Interviewer: The target is bacterial ribosome silencing factor: MEEKILKEIISEMERLKLYNILQYYSKGHSIIADYFIVSTAESLMQIEAARNKLIELMEKYFLYLKNPLEEWHDGWCLMDFGNIIVHVFLEEVRNFYNLESLFEGAGFELLTNTNKT

The starting minibinder is: NEEEKIEKEIEKFEKKAEEWAEEAEKKIEKKLKKAKNPEEIEEVMSKLRFFDRFLLRLIFSFFMARFRRRLQ

This is the structural model for those sequences.
């Protein structure tokens, strides 16, 4: 079930032209969530489109945002679906925060790495 | 011991999250010192406010994960 949902998320992100998509697994002893997805968008409009499409996709599985009223700002959109957390960044903002270093340093398992190049 | 193993993983993540947060805060502070006008200052403050909300969510989820593990 979760594997199918995660594959659909990544496929939708690729369809939306998001890139450098990384999927992390917290190794079954979940601290926050089991899965974290990090991706890059080329524009603020792509981030908003991705947010809308992923909300629509996840509703098919009765997975709703836990932060539906939280606005995103400055090229960083966080979508909390409970067990799956999705981040969409502008490239500069992604490099600034380097969130993947936190996940890798904590020992999360990298399950998926899409590469634009 | 399963419970001790889970607690060690939580502590490892918490330490890494604190280190990551400190680095991010230092970067934001550097940008604030370089900001030259009200618009640049507001841009940096927006990053700080969003970052603070993310950190708060991270901390809350950490405590809830430990709580849920004890109930399972």
């Amino acid at each position: 079930m979760e594997e199918k949902i995660l594959k659909e998320i990544i496929s939708e992100m690729e369809r939306l032209k998001l890139y450098n998509i990384l999927q992390y697994y917290s190794k079954g002893h979940s601290i926050i969530a089991d899965y974290f997805i990090v991706s890059t968008a080329e524009s603020l409009m792509q981030i908003e489109a991705a947010r809308n499409k992923l909300i629509e996709l996840m509703e098919k599985y009765f997975l709703y945002l836990k932060n539906p009223l939280e606005e995103w700002h400055d090229g960083w959109c966080l979508m909390d679906f409970g067990n799956i957390i999705v981040h969409v960044f502008l490239e500069e903002v992604r490099n600034f925060y380097n969130l993947e270093s936190l996940f890798e340093g904590a020992g999360f398992e990298l399950l998926t790495n899409t590469n634009k190049t | 011991n399963e419970e001790e193993k889970i607690e060690k993983e939580i502590e490892k993540f918490e330490k890494k999250a604190e280190e990551w947060a400190e680095e991010a805060e230092k970067k934001i502070e550097k940008k604030l010192k370089k900001a030259k006008n009200p618009e640049e200052i507001e841009e940096v403050m927006s990053k700080l406010r969003f970052f603070d909300r993310f950190l708060l969510r991270l901390i809350f989820s950490f405590f809830m994960a430990r709580f849920r593990r004890r109930l399972q």

All structures and outcomes here are computed predictions, with no experimental confirmation.

What happens with binder substitutions phenylalanine 13 to lysine and arginine 57 to phenylalanine?

Designer: The starting binder has no reliable placement, so its contacts are unknown. The modelled interaction gets weaker. This candidate is also unplaced, leaving no structural explanation.

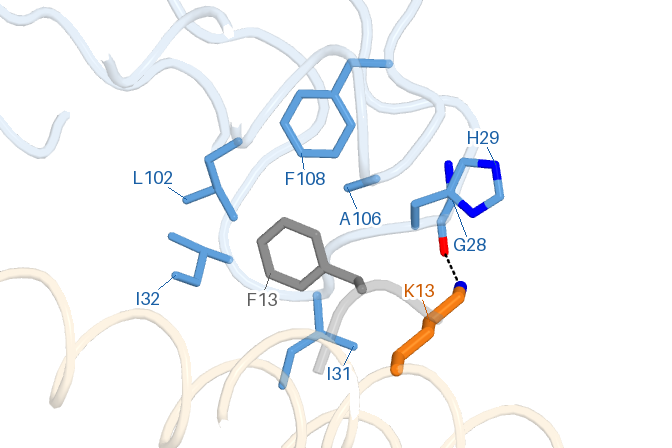
Phenylalanine 13 (gray) to lysine (orange), with target Ile32, Leu102 and Phe108 in blue. In every panel, a dashed line is a polar contact in that particular model; only those that persist from model to model count as bonds in the text.

Interviewer: And lysine 16 to tryptophan with arginine 53 to lysine?

Designer: The pair is predicted to destabilize the complex, again without trustworthy contacts before or after.

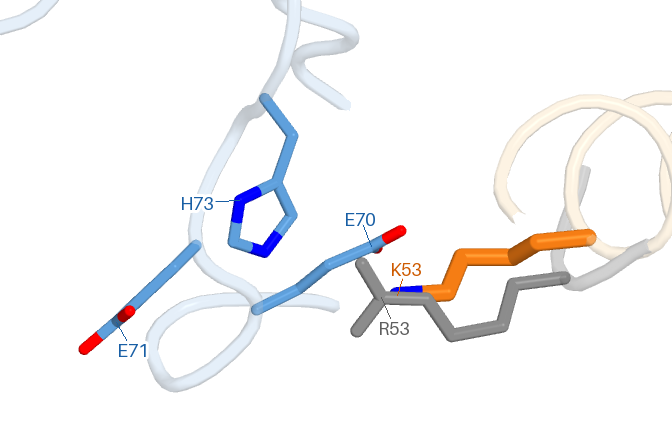
Arginine 53 to lysine, with target Glu70, Glu71 and His73.

Interviewer: Glutamate 43 to aspartate with phenylalanine 51 to glutamine?

Designer: The modelled interface deteriorates, and the binder's position stays uncertain.

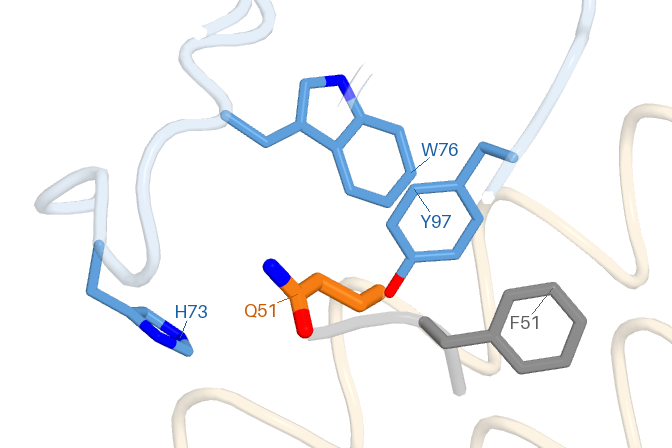
Phenylalanine 51 to glutamine, with target Trp76 and Tyr97.

Interviewer: Phenylalanine 62 and arginine 68, both to tryptophan?

Designer: The prediction is essentially unchanged, with placement still unresolved. The starting binder remains the parent sequence.

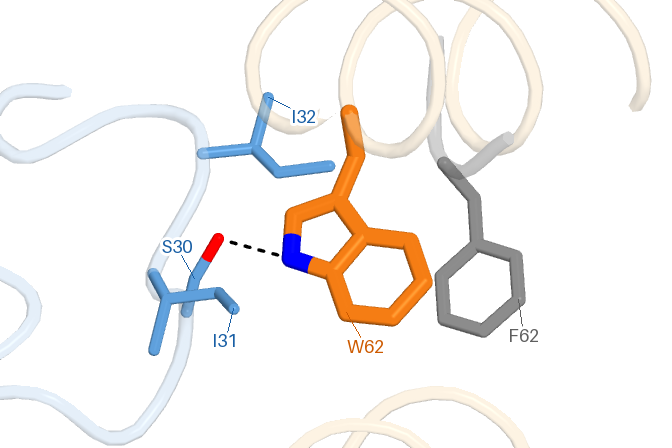
Phenylalanine 62 to tryptophan, with target Ile31 and Ile32 and the old binder superimposed on the new pose.

Interviewer: Alanine 24 to valine in the first helix, with alanine 65 to leucine in the second?

Designer: Neither alanine has assignable contacts. The modelled interaction gets stronger, making this the parent sequence. The valine rests against target Tyr97 and the leucine against Ile31 and Ile32. Larger hydrophobic side chains may anchor both helices, though their contributions cannot be separated.

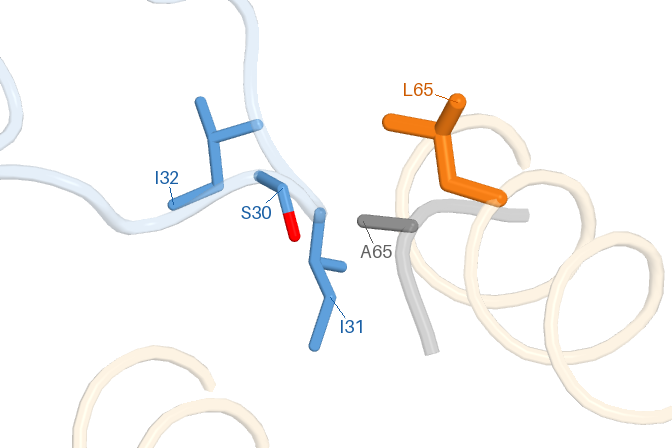
Alanine 65 to leucine, with target Ile31 and Ile32.

Interviewer: Lysine 5 to arginine with phenylalanine 50 to serine?

Designer: The lysine has no lasting contact, while the phenylalanine lies against target His73 and Trp76. The modelled interface improves greatly, and both substitutions are kept. The arginine stays uninvolved, but serine touches Trp76 and hydrogen-bonds to the His73 backbone. Binder Arg53 gains a bond to the target Trp76 backbone, although binder Trp20 loses one to target Asn98. Removing the ring may let the helix sit closer.

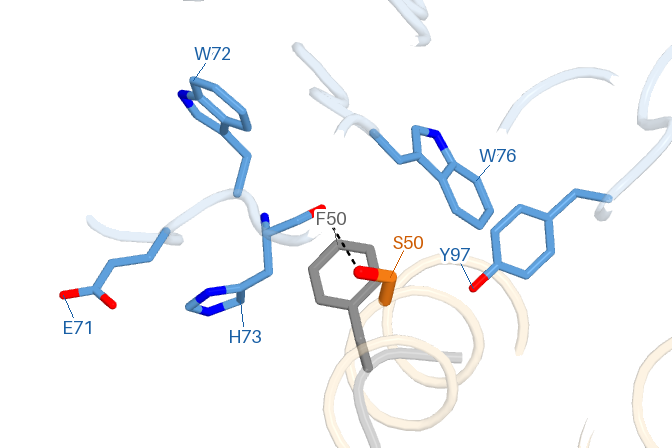
Phenylalanine 50 to serine, with target His73 and Trp76.

Interviewer: What about lysine 16 to alanine, serine 46 to lysine, serine 50 to isoleucine and arginine 57 to alanine?

Designer: In order, the old residues touch target Gly105 and Ala106, graze His73 and Asp74, bond to His73, and form salt bridges with Glu70 and Asp80. This candidate is predicted to destabilize the complex and is dropped. Isoleucine packs on the target but forfeits the hydrogen bond, and position 57 disengages. Those lost polar contacts are a plausible cause.

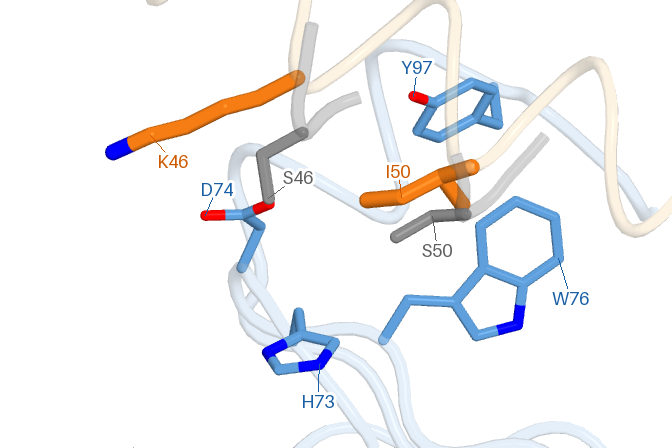
Serine 50 to isoleucine and serine 46 to lysine, with target His73, Asp74 and Trp76.

Interviewer: Valine 24 to methionine with phenylalanine 51 to valine?

Designer: The original valine meets target Tyr97, and the phenylalanine skims Trp76 and Tyr97. The modelled interaction holds steady, so the parent sequence stays. Methionine also reaches target Phe96 and the new valine meets Tyr97, but contacts lost at binder Ser50 and Phe54 may offset that.

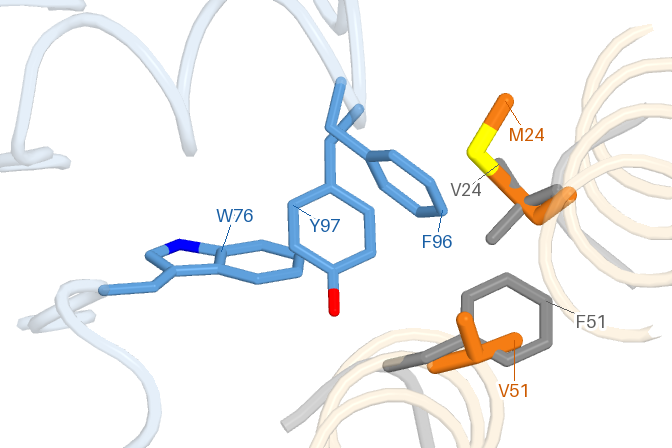
Valine 24 to methionine and phenylalanine 51 to valine, with target Phe96 and Tyr97.

Interviewer: Glutamate 9 to asparagine with phenylalanine 13 to threonine?

Designer: The glutamate touches target His29, while the ring spans Ser30, Leu102, Ala106 and Phe108. Predicted stability hardly moves, and neither is kept. Asparagine retains His29, and threonine retains Ala106 and Phe108, so the ring seems dispensable in this setting.

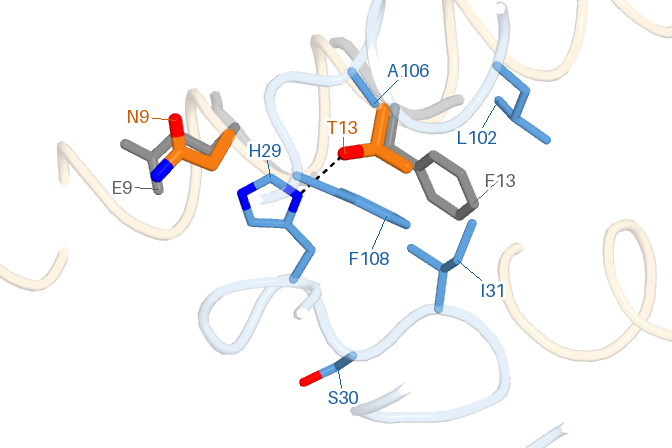
Phenylalanine 13 to threonine and glutamate 9 to asparagine, with target His29, Ala106 and Phe108.

Interviewer: Phenylalanine 54 to glycine with leucine 58 to phenylalanine?

Designer: The original ring nestles among target Phe36, Trp76, Leu78, His87, Leu99 and Phe103, and the leucine meets Ile32. The modelled interaction gets weaker. Glycine scarcely reaches Trp76 and Leu78, while the new ring finds Leu99. This probably leaves a hydrophobic pocket underfilled, and glycine may also loosen the helix.

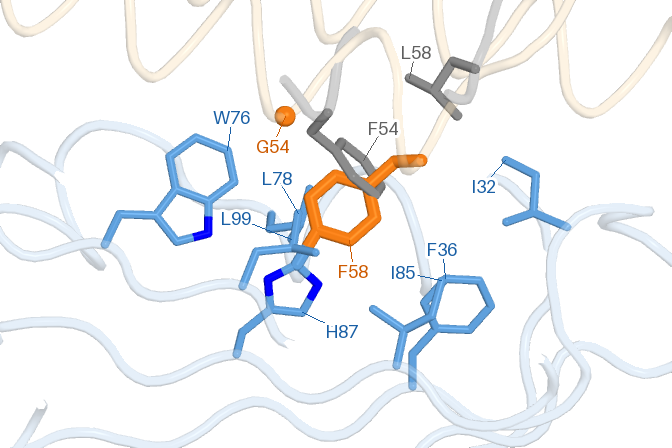
Phenylalanine 54 to glycine and leucine 58 to phenylalanine, with target Trp76, Leu78 and Leu99.

Interviewer: What about glutamate 9 to alanine, alanine 17 to valine, lysine 27 to arginine and arginine 57 to tyrosine?

Designer: Respectively, the old residues touch target His29, graze Leu102, bond to the Phe96 backbone, and pair with Glu70 and Asp80. Together the substitutions are predicted to stabilize the complex, giving a new parent sequence. Alanine only brushes the target, valine packs against Leu102, and arginine preserves the Phe96 bond. Tyrosine lies across Leu78 and Ile85 while hydrogen-bonding to Asp80. Added nonpolar packing may outweigh the lost salt bridges, but no single substitution can be credited.

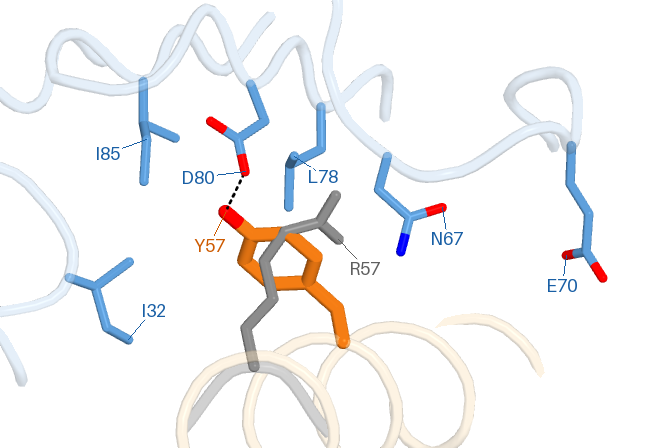
Arginine 57 to tyrosine, with target Leu78, Asp80 and Ile85.

Interviewer: Serine 46 to lysine with phenylalanine 54 to methionine?

Designer: The serine now hydrogen-bonds to target Asp74, and the ring meets Trp76, Leu78 and Leu99. The modelled interface deteriorates. Lysine touches Asp74 without that bond, and methionine trades Leu99 for His87. Either loss could matter.

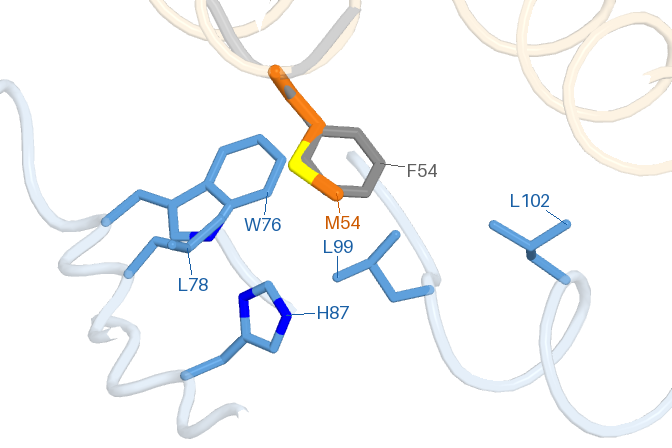
Phenylalanine 54 to methionine, with target Trp76, His87 and Leu99.

Interviewer: Alanine 9 to serine, isoleucine 10 to lysine, serine 46 to histidine and tyrosine 57 to arginine?

Designer: The first two sit by target Ile31, and the others bond to Asp74 and Asp80. The modelled interaction gets much weaker. Arginine restores its salt bridges but gives up the Leu78 and Ile85 packing, histidine loses the Asp74 bond, and lysine brings charge beside Ile31. Salt bridges apparently cannot make up for these combined changes.

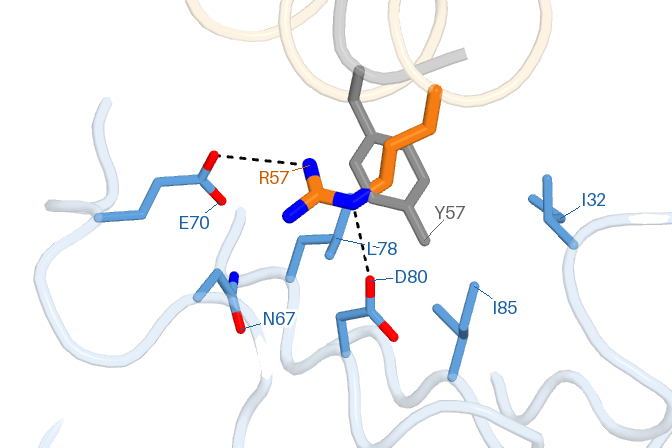
Tyrosine 57 to arginine, with target Glu70, Asp80 and Ile85.

Interviewer: Arginine 27 to lysine with phenylalanine 54 to methionine?

Designer: The arginine bonds to the target Phe96 backbone, and the ring occupies the pocket by Trp76. This pair is predicted to destabilize the complex severely. Both replacements keep those contacts, so local changes explain little. Elsewhere, binder Arg49 loses its salt bridge to target Asp74, perhaps reflecting a shifted helix.

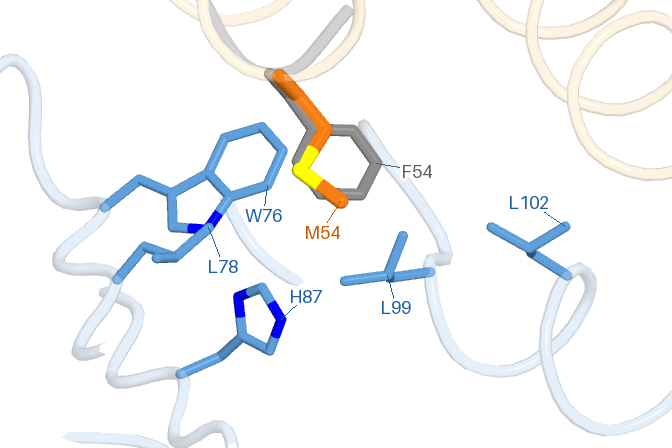
Phenylalanine 54 to methionine, with target Trp76, Leu78 and Leu99.

Interviewer: Phenylalanine 13 to serine with phenylalanine 62 to methionine?

Designer: Both rings touch target Ile32, and the first also covers Ser30, Leu102, Ala106 and Phe108. The modelled interface deteriorates sharply. Serine only bonds to the target His29 backbone, methionine moves to Ile31, and binder Val17 loses its packing against target Leu102. Unlike the earlier threonine, serine abandons Ala106 and Phe108, which may contribute.

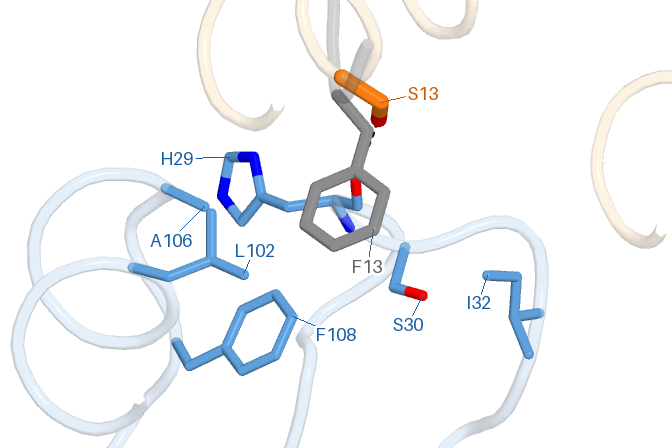
Phenylalanine 13 to serine, with target His29, Ala106 and Phe108.

Interviewer: Phenylalanine 13 to tyrosine with valine 17 to glycine?

Designer: The ring covers that same patch, and the valine meets target Leu102. Here the modelled interaction gets far weaker. Tyrosine keeps most of the ring's contacts, but glycine hardly reaches Leu102. Lost packing and a more flexible helix are plausible causes, though the added hydroxyl could share the blame.

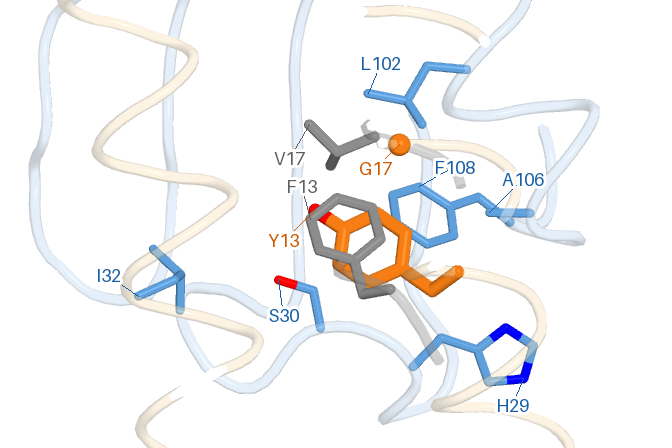
Phenylalanine 13 to tyrosine and valine 17 to glycine, with target Leu102 and Phe108.

Interviewer: Lysine 16 and serine 46, both to arginine?

Designer: The lysine lies on target Gly105 and Ala106, and the serine bonds to Asp74. Predicted stability is about level, so the parent sequence stands. The arginines add a Gly105 backbone bond and an Asp74 salt bridge, perhaps only repaying the cost of immobilizing long side chains.

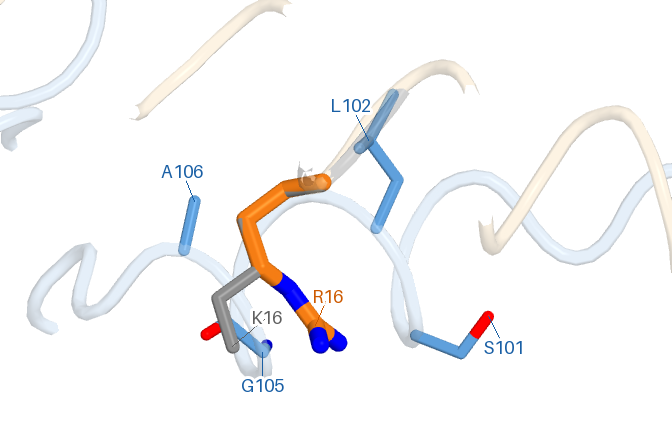
Lysine 16 to arginine, with target Gly105 and Ala106.

Interviewer: Tryptophan 20 to tyrosine with tyrosine 57 to tryptophan?

Designer: The tryptophan bonds to the target Tyr97 backbone and touches Leu99 and Leu102, while the tyrosine engages Leu78, Asp80 and Ile85. The modelled interface is comparable, and neither substitution is adopted. Both replacements preserve those contacts, suggesting that either hydrogen-bonding aromatic fits.

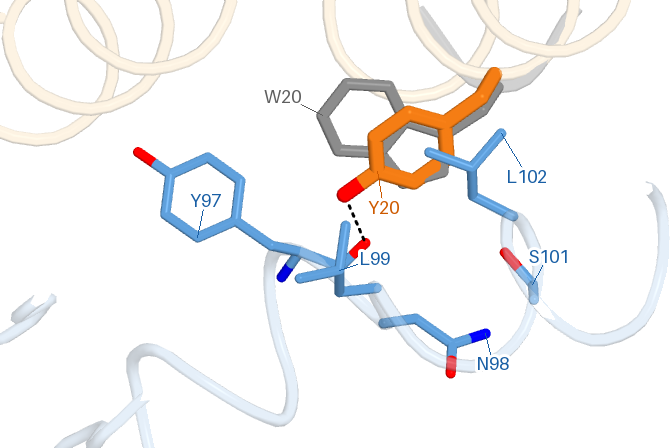
Tryptophan 20 to tyrosine, with target Tyr97, Leu99 and Leu102.

Interviewer: Which candidate is best overall?

Designer: The one carrying Arg5, Ala9, Val17, Val24, Arg27, Ser50, Tyr57 and Leu65. It is confidently placed, and its modelled interaction is far stronger than the starting binder's: NEEERIEKAIEKFEKKVEEWAEEVEKRIEKKLKKAKNPEEIEEVMSKLRSFDRFLLYLIFSFFMLRFRRRLQ

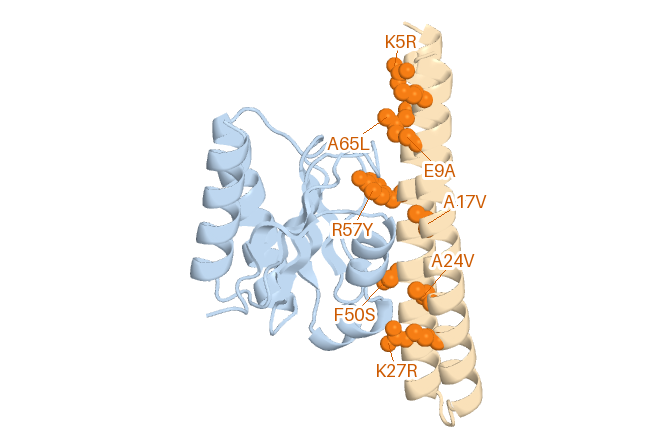
The final complex, with the target pale blue, the binder pale orange and substituted side chains as orange spheres.

Interviewer: What does this target want from a binder?

Designer: The predictions favor hydrophobic packing from both helices, edged with polar contacts. On the first helix, binder Phe13 and Val17 cover the patch around target Leu102, while binder Val24 and a hydrogen-bonding aromatic at 20 meet target Tyr97.

On the second, they favor phenylalanine at 54 beside target Trp76 and Leu78, a hydrogen-bonding aromatic at 57 facing target Asp80, and hydrophobic side chains at 62 and 65 against target Ile32 and Ile31. A small serine suits position 50. Around these, binder Ser46, Lys47, Arg49 and Arg53 engage the target's acidic Asp74, Glu92 and Glu70.

The predictions disfavor candidates with glycine at 17 or 54, methionine at 54, serine at 13, or alanine at 57, and extra salt bridges bring no dependable gain. Because the substitutions come in groups, each preference remains an inference.